Designing a minibinder against a Saitozyma cupin protein

The target is a cupin type-1 domain-containing protein from Saitozyma.

Target sequence: MTGPVPYPHPLLSAEEIEAALVERKHPINSFASRTETCMSDMVGMRGFGVHFVRLKPGDESTQIHYHLQNSEWIYILRGTANLQLLDCTTTPPGPGVDTFTSLSPDAIEHVPVKQGDFVGFQAGPMAGRYAHSMKAGIEGLEYLMGGDRGEVDVCCYPT

Starting binder: MTLKEAIDNAYLYRASVDILLKGGIYTIILTNPKAKELIKVEDPSLQEAADVFVAKYKEWRRQQ

Backbone model:
Amino acid sequence: MTGPVPYPHPLLSAEEIEAALVERKHPINSFASRTETCMSDMVGMRGFGVHFVRLKPGDESTQIHYHLQNSEWIYILRGTANLQLLDCTTTPPGPGVDTFTSLSPDAIEHVPVKQGDFVGFQAGPMAGRYAHSMKAGIEGLEYLMGGDRGEVDVCCYPT
Amino acid sequence: MTLKEAIDNAYLYRASVDILLKGGIYTIILTNPKAKELIKVEDPSLQEAADVFVAKYKEWRRQQ
Repeated sequence: MTGPVPYPHPLLSAEEIEAALVERKHPINSFASRTETCMSDMVGMRGFGVHFVRLKPGDESTQIHYHLQNSEWIYILRGTANLQLLDCTTTPPGPGVDTFTSLSPDAIEHVPVKQGDFVGFQAGPMAGRYAHSMKAGIEGLEYLMGGDRGEVDVCCYPT
Repeated sequence: MTLKEAIDNAYLYRASVDILLKGGIYTIILTNPKAKELIKVEDPSLQEAADVFVAKYKEWRRQQ
């Protein structure tokens, strides 16, 4: 392993991004697999993350979740998806809280998203209002995903 | 060493740290660039999970 590049060139070409994509499986959801790279890391940015992400048709992006500290945004580049939203503010996860076994599948709101759509998730005391994940449509999905990277963050999984 | 210091230090070894909360249990995971899990700690207390993680991280570091 060589030392860090002190100030890498700021441009990533589309070809460089494609060559850097790696398939990653979600640590707690075996149906969530995505092909991605962190473009911000590749150009030496700190405190801020931007990923290019690709999903195969029908694949899930993550497990439904929200972040306590780091806000997150998504911009759809190609394809369609079912955005899944869950309001956790009435039964928040935490020490002593049940495992959400009382949550109905009908509690999940399903919102179609398409090329050009933007979705933003503010961290903080109300982050659990819109716990989220996506399931790619029949053509698959490509999107940018980014957000804060300044603090120790906890990713909460109500399901 | 604090948990944040360990996270920042892991970056120097091209490793990442994730903190998950599910079912009232905190999980702290160290993963290498090939997505291999190197350390996994679980505890209902974030502070206890962090303390154990930092101790295991220091040991992992000594072996690098």

All structures and outcomes here are computed, not measured, so every verdict on binding is a prediction from a modeled interface.

Q: The binder's first strand lies against the target, with Leu20 touching target Tyr157, and Leu21 touching target Cys156 while its backbone hydrogen-bonds to Cys155 and Tyr157. What comes of isoleucine in place of Leu20 and glutamine in place of Leu21?

A: Predicted binding is about the same, and the starting design stays. The pose shifts but these contacts persist, plausibly because backbone pairing does not require a particular side chain.

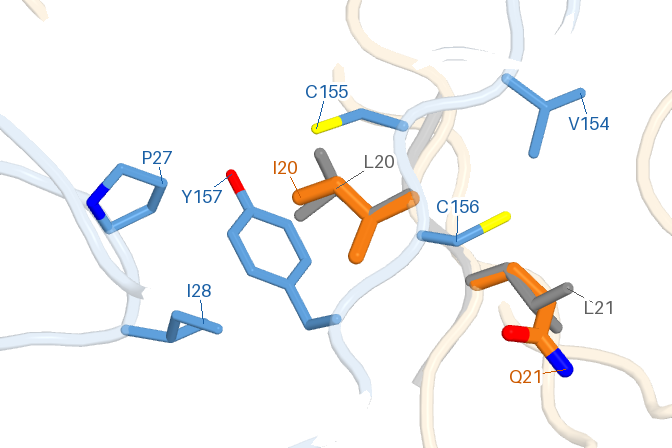
Binder Ile20 and Gln21 near target Val154 to Tyr157, with old side chains gray, new ones orange and target residues blue. Each close-up shows one of several predicted models, with close polar atoms joined by dashes; the text follows the consensus of the predictions, so the two can differ.

Q: Leu12, in the binder's first helix, has no consistent target contact. How does alanine in place of Leu12 fare?

A: It scores level and is not kept. Ala12 grazes target Pro4 and Val5, while binder Tyr11 reaches target Arg149 and binder Ile29 reaches target Pro27, without evident benefit.

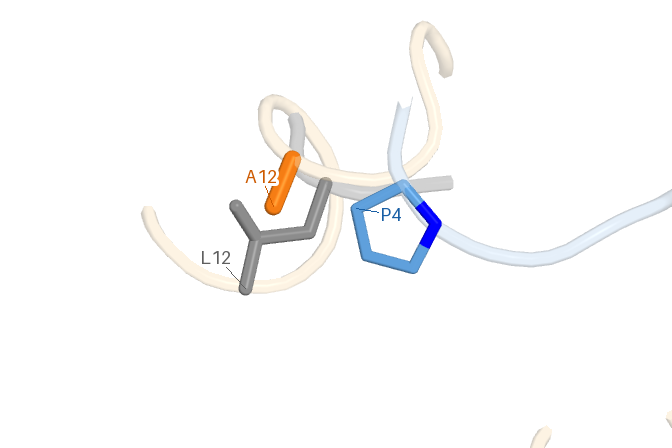
Binder Ala12 near target Pro4, with the old binder overlaid on the new pose.

Q: Binder Lys22 rests on target Tyr157, and Gly24, in the following loop, brushes target Gly94 and Pro95. What about serine in place of Lys22 and asparagine in place of Gly24?

A: Predicted affinity holds steady, so neither is adopted. Ser22 still touches Tyr157, and Asn24 hydrogen-bonds to the backbone of target Val97. An added hydrogen bond need not bring a net gain.

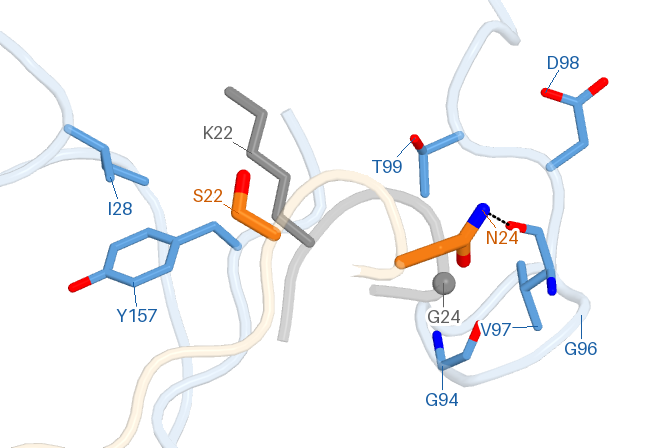
Binder Ser22 and Asn24 with target Val97, Tyr157 and neighbors.

Q: Binder Ile19 sits against target Val154 and pairs its backbone with Cys155, while binder Leu20 touches target Tyr157. What follows from histidine in place of Ile19 and methionine in place of Leu20?

A: The variant underperforms badly in silico, yielding no reliable pose, and is dropped. A polar ring may suit the nonpolar Val154 poorly, though methionine could share the blame.

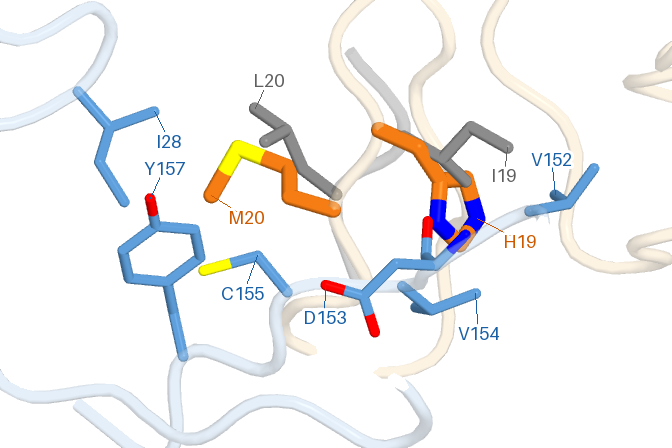
Binder His19 and Met20, overlaid on the earlier pose, near target Val154 and Tyr157.

Q: Lys58, in the binder's second helix, makes no lasting target contact. Does leucine in place of Lys58 matter?

A: Predicted binding is essentially unchanged, and lysine stays. Leu58 also lies away from the interface, which probably explains the tie.

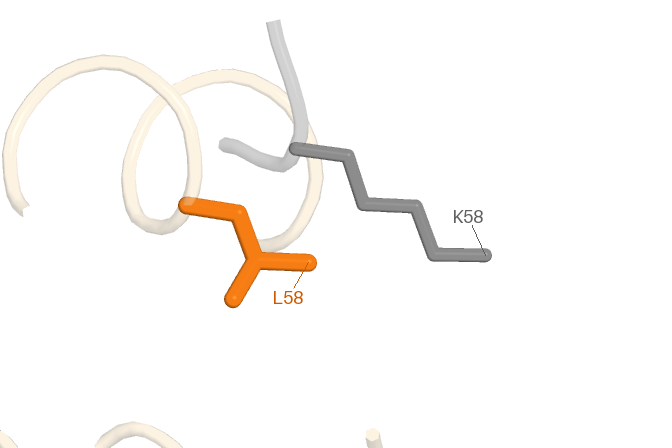
Binder Leu58, with no target residue close enough to draw.

Q: Binder Ile19 touches target Val154 and bonds to the Cys155 backbone. What does valine in place of Ile19 do?

A: Predicted affinity rises, making this the best design so far. Val19 keeps the same contacts, so they do not explain the gain. Valine retains the branching that favors a strand, and its smaller size may fit more comfortably.

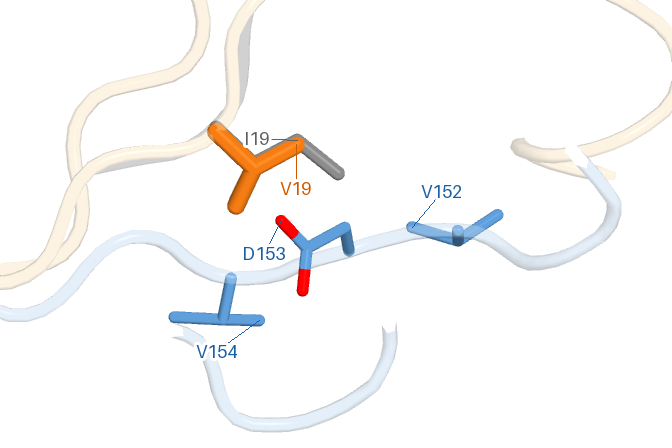
Binder Val19 beside target Val152, Asp153 and Val154.

Q: Tyr13, in the binder's first helix, has no regular target contact, while Tyr26, on its second strand, leans on target Val154. How do phenylalanine in place of Tyr13 and lysine in place of Tyr26 fare?

A: The pair scores far below the best design so far and is discarded, with no trustworthy pose. Trading an aromatic ring for a charge beside Val154 is the likelier cause, but neither replacement is tested alone.

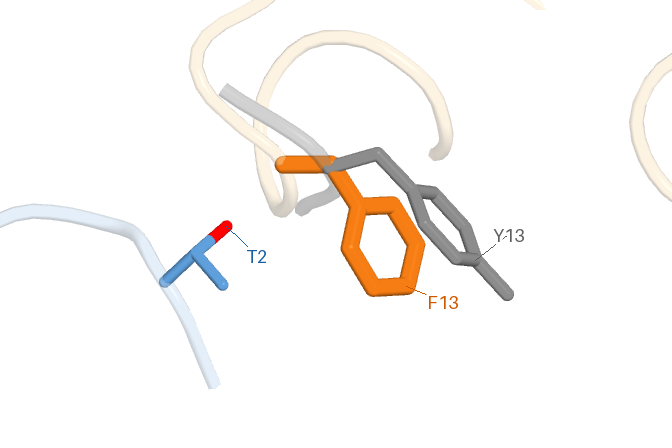
Binder Phe13, overlaid on the earlier pose, near target Thr2.

Q: Binder Arg14 lies in a loop without a settled target contact, and Val19 meets target Val154 and Cys155. What happens with asparagine in place of Arg14 and lysine in place of Val19?

A: Predicted binding is much weaker, and both are rejected. The model cannot place the binder with confidence. As with histidine, a polar residue at position 19 may spoil the nonpolar contact, although Asn14 could contribute.

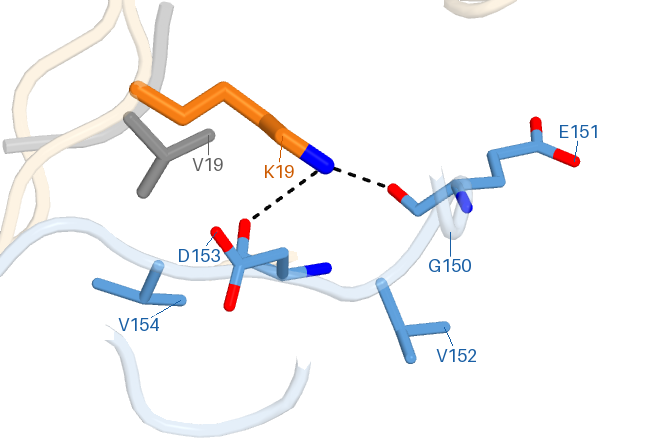
Binder Lys19 near target Gly150 to Val154.

Q: Binder Leu21 touches target Cys156 and pairs with Cys155 and Tyr157, while binder Lys22 now lies on target Ile28 and Tyr157. What about isoleucine in place of Leu21 and arginine in place of Lys22?

A: This step is predicted to stabilize the complex, and both carry forward. Ile21 keeps its contacts and adds target Pro93, Gly94 and Val154. Arg22 adds target Phe100 and Thr159, hydrogen-bonding to the latter's backbone. Binder Gly24 pairs with target Gly96 and Val97, though binder Tyr26 leaves Val154. The broader contact may explain the gain, but the credit cannot be divided.

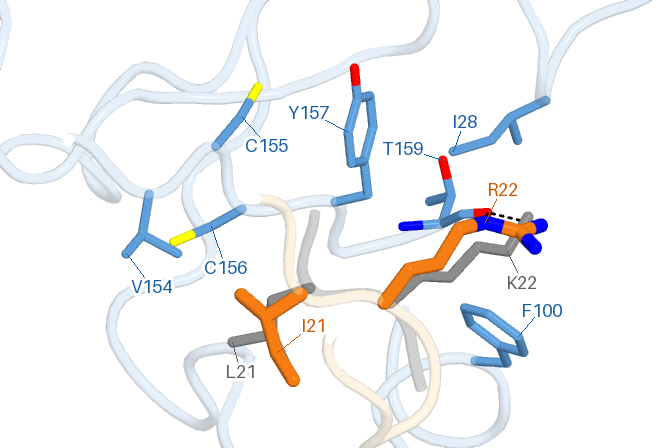
Binder Ile21 and Arg22 with target Ile28, Phe100, Val154 to Tyr157, and Thr159.

Q: Binder Tyr11 hydrogen-bonds to target Asp41 and the Met45 backbone and touches Arg46. Binder Ser16, on the first strand, has no stable partner, and Ile21 contacts target Pro93, Gly94, Val154 and Cys156. What comes of histidine in place of Tyr11, glutamate in place of Ser16 and leucine in place of Ile21?

A: The variant outperforms in silico and becomes the best design so far. His11 hydrogen-bonds to target Asp41 and Arg149. Glu16 forms a salt bridge with target Arg24 and a hydrogen bond with His51, despite the like charge of nearby Asp41. Leu21 gives up Pro93 and Gly94, while binder Tyr26 regains Val154. The new polar partnerships may be responsible, though no replacement is isolated.

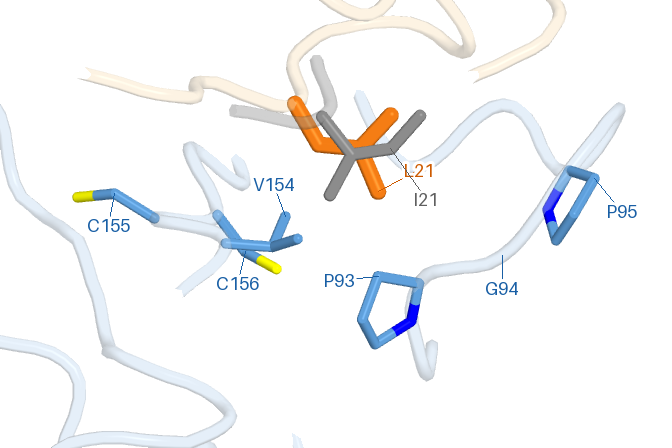
Binder Leu21 with target Pro93 to Pro95 and Val154 to Cys156.

Q: Ile7, in the binder's first helix, touches target Val152, and binder Arg22 contacts target Ile28, Tyr157 and the Thr159 backbone. How do tryptophan in place of Ile7 and leucine in place of Arg22 fare?

A: Predicted affinity falls sharply, so both are dropped. Trp7 still touches Val152, but Leu22 retains only Tyr157. The ring may be too bulky, leucine may cover too little of the target, or both.

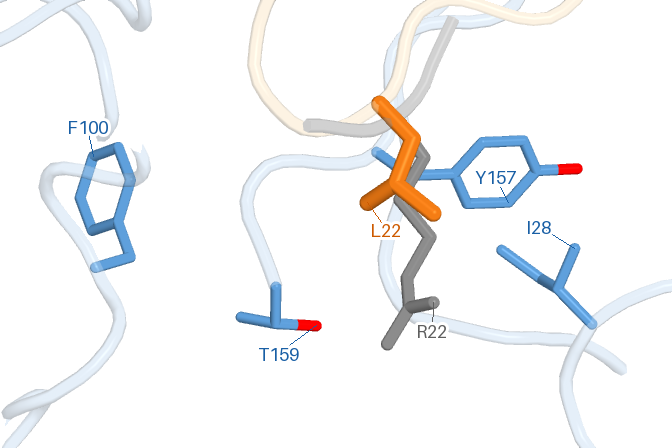
Binder Leu22 near target Ile28, Phe100, Tyr157 and Thr159.

Q: Binder Glu16 bonds with target Arg24 and His51, close to Asp41. What does tryptophan in place of Glu16 do?

A: Predicted binding is weaker, and glutamate stays. Trp16 lies against Arg24 without the salt bridge or the His51 bond, and binder His11 loses target Arg149. Charge pairing appears more useful here than bulk.

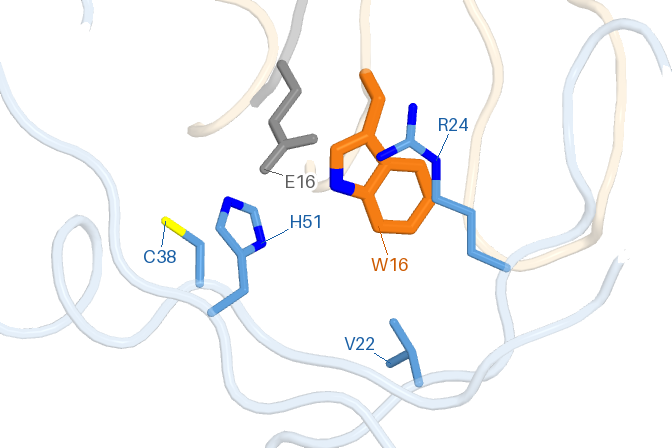
Binder Trp16 among target Val22, Arg24, Cys38 and His51.

Q: Binder Arg22 rests on target Ile28 and Tyr157 and hydrogen-bonds to Thr159. What about histidine in place of Arg22?

A: The two designs score about equally, and arginine remains. His22 touches target Ile28, Phe100 and Tyr157 without bonding to Thr159, suggesting that this bond is dispensable when the surface stays covered.

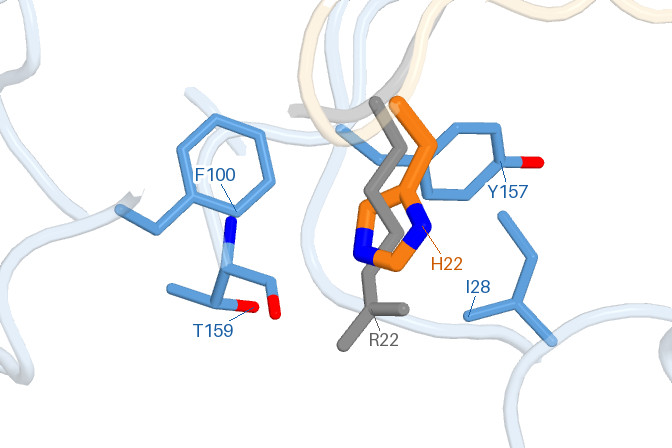
Binder His22 with target Ile28, Phe100, Tyr157 and Thr159.

Q: Besides pairing its backbone, binder Leu21 contacts target Val154 and Cys156. What follows from methionine in place of Leu21?

A: It is predicted to destabilize the complex and is not kept. Met21 preserves the pairing and Cys156 but loses Val154. A branched side chain may fill this spot better, although glutamine was tolerated earlier, when leucine itself lacked that contact.

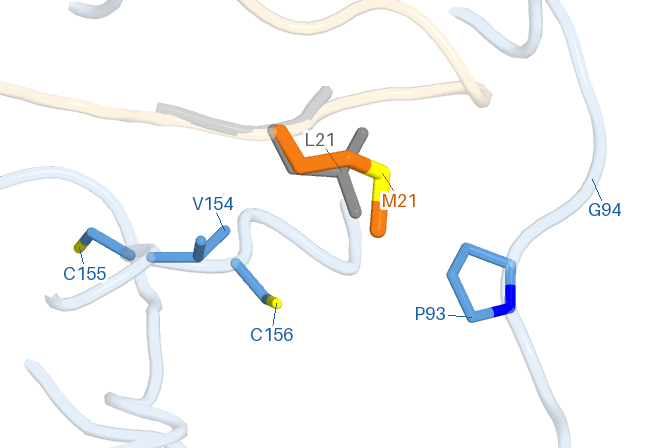
Binder Met21 near target Pro93, Gly94 and Val154 to Cys156.

Q: Binder Val19 meets target Val154 and Cys155, and binder Leu20 touches target Pro27 and Tyr157. How do glycine in place of Val19 and isoleucine in place of Leu20 fare?

A: They score far below the best design so far, with no dependable pose, and are discarded. Ile20 was tolerated in the first step, so suspicion falls on glycine, which offers Val154 no side chain and tends to loosen strands.

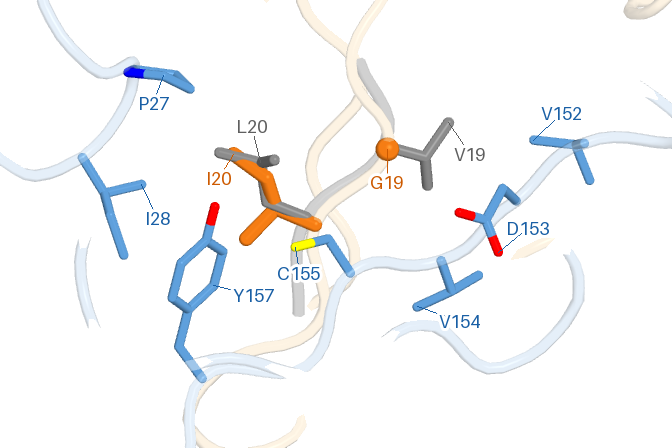
Binder Gly19 and Ile20 near target Pro27, Val154, Cys155 and Tyr157.

Q: Binder Asp8, in the first helix, skims target Arg149, and binder Ala35, in a loop, touches target Arg24. What comes of glutamine in place of Asp8 and glycine in place of Ala35?

A: Predicted affinity hardly moves, and neither is retained. Gln8 grazes target Gly150, and Gly35 grazes target Val22 and Arg24. Binder Gly23 and Gly24 gain backbone hydrogen bonds in the target's Asp98 and Thr99 loop, perhaps offsetting the contact binder Lys4 loses with target Glu151.

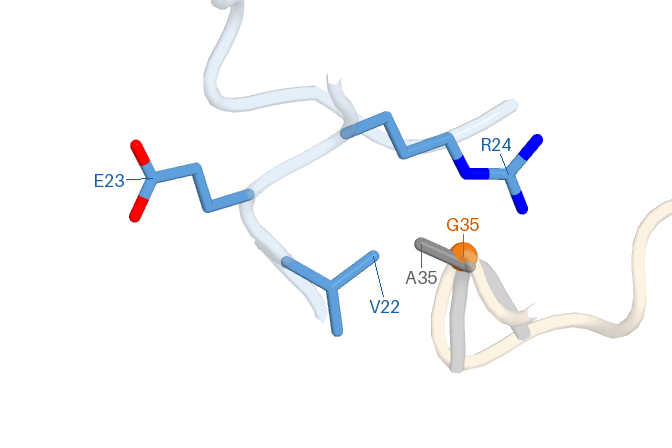
Binder Gly35 beside target Val22, Glu23 and Arg24.

Q: Binder Glu16 engages target Arg24 and His51, and binder Arg22 engages target Ile28, Tyr157 and Thr159. What about aspartate in place of Glu16 and alanine in place of Arg22?

A: The pair underperforms in silico and is set aside. Asp16 keeps the salt bridge but not the His51 bond, and Ala22 only brushes Ile28 and Tyr157. Either loss of reach could be responsible.

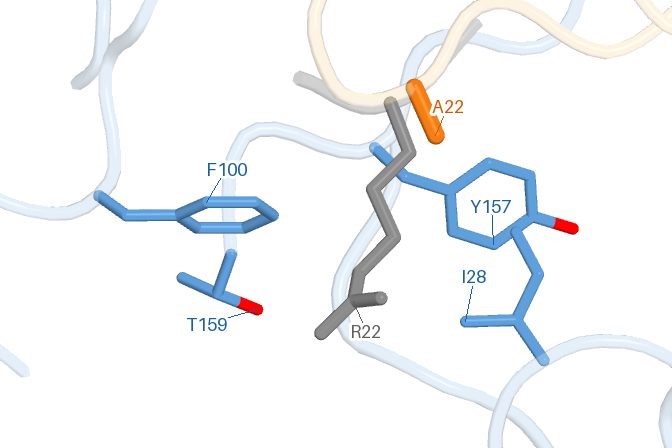
Binder Ala22 near target Ile28, Phe100, Tyr157 and Thr159.

Q: Binder Leu3, in the first helix, touches target Val152. Binder Leu21 touches target Val154 and Cys156, and binder Thr31, on the second strand, hydrogen-bonds to target Arg24. What happens with asparagine in place of Leu3, asparagine in place of Leu21 and serine in place of Thr31?

A: Predicted binding is far weaker, no convincing pose emerges, and all are rejected. Stripping nonpolar bulk from several contacts at once is a plausible cause, but no single culprit can be named.

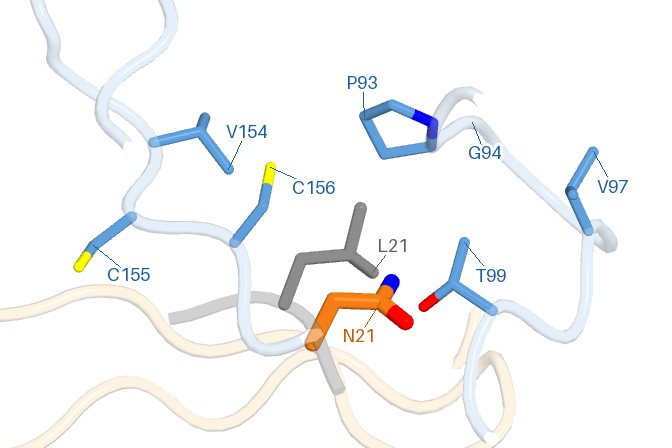
Binder Asn21, overlaid on the earlier pose, near target Pro93, Gly94 and Val154 to Cys156.

Q: Binder Leu12 now touches target Pro4, while Asn32, in a binder loop, has no steady partner. How do alanine in place of Leu12 and aspartate in place of Asn32 fare?

A: Predicted affinity rises, and both are kept. Ala12 merely grazes Pro4, and Asp32 still has no partner. Binder Gly23 and Gly24 gain hydrogen bonds in the target's Asp98 and Thr99 loop, while binder His11 loses target Asp41. Those loop bonds appeared earlier without benefit, and Ala12 alone was neutral in the starting design, so the contacts leave this gain unexplained.

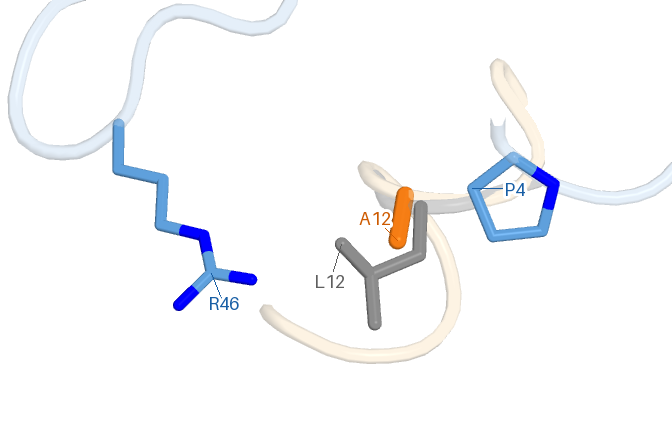
Binder Ala12 near target Pro4 and Arg46.

That step gives the best design overall, which far outperforms the start in silico and has a confidently predicted interface. It carries His11, Ala12, Glu16, Val19, Arg22 and Asp32.

Final binder: MTLKEAIDNAHAYRAEVDVLLRGGIYTIILTDPKAKELIKVEDPSLQEAADVFVAKYKEWRRQQ

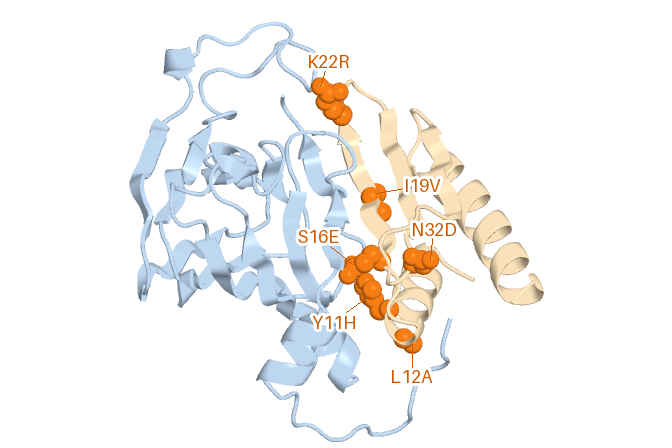
The final complex, with the target pale blue, the binder pale orange and side chains that differ from the start as orange spheres.

The predictions favor a binder whose strand, at positions 19 to 22, pairs with the target backbone at Cys155 and Tyr157. Position 19 does best with a small, branched, nonpolar side chain against target Val154, and position 21 with leucine or isoleucine against Cys156. Position 22 suits arginine or histidine, covering target Ile28 and Tyr157. Around this strand, binder Leu3 and Ile7 meet target Val152, Leu20 meets target Pro27, Ile28 and Tyr157, and Tyr26 meets target Val154.

Target Arg24 appears to want acidic and hydrogen-bonding partners. Glutamate is favored at binder position 16, although in the final model it only touches Arg24, with binder Asp18 supplying the salt bridge and Thr31 a hydrogen bond.

The predictions argue against tryptophan at position 16 and methionine at 21. Less certainly, because these came with other replacements, they also disfavor histidine, lysine or glycine at 19, lysine at 26, tryptophan at 7, leucine or alanine at 22, and asparagine at 3 or 21.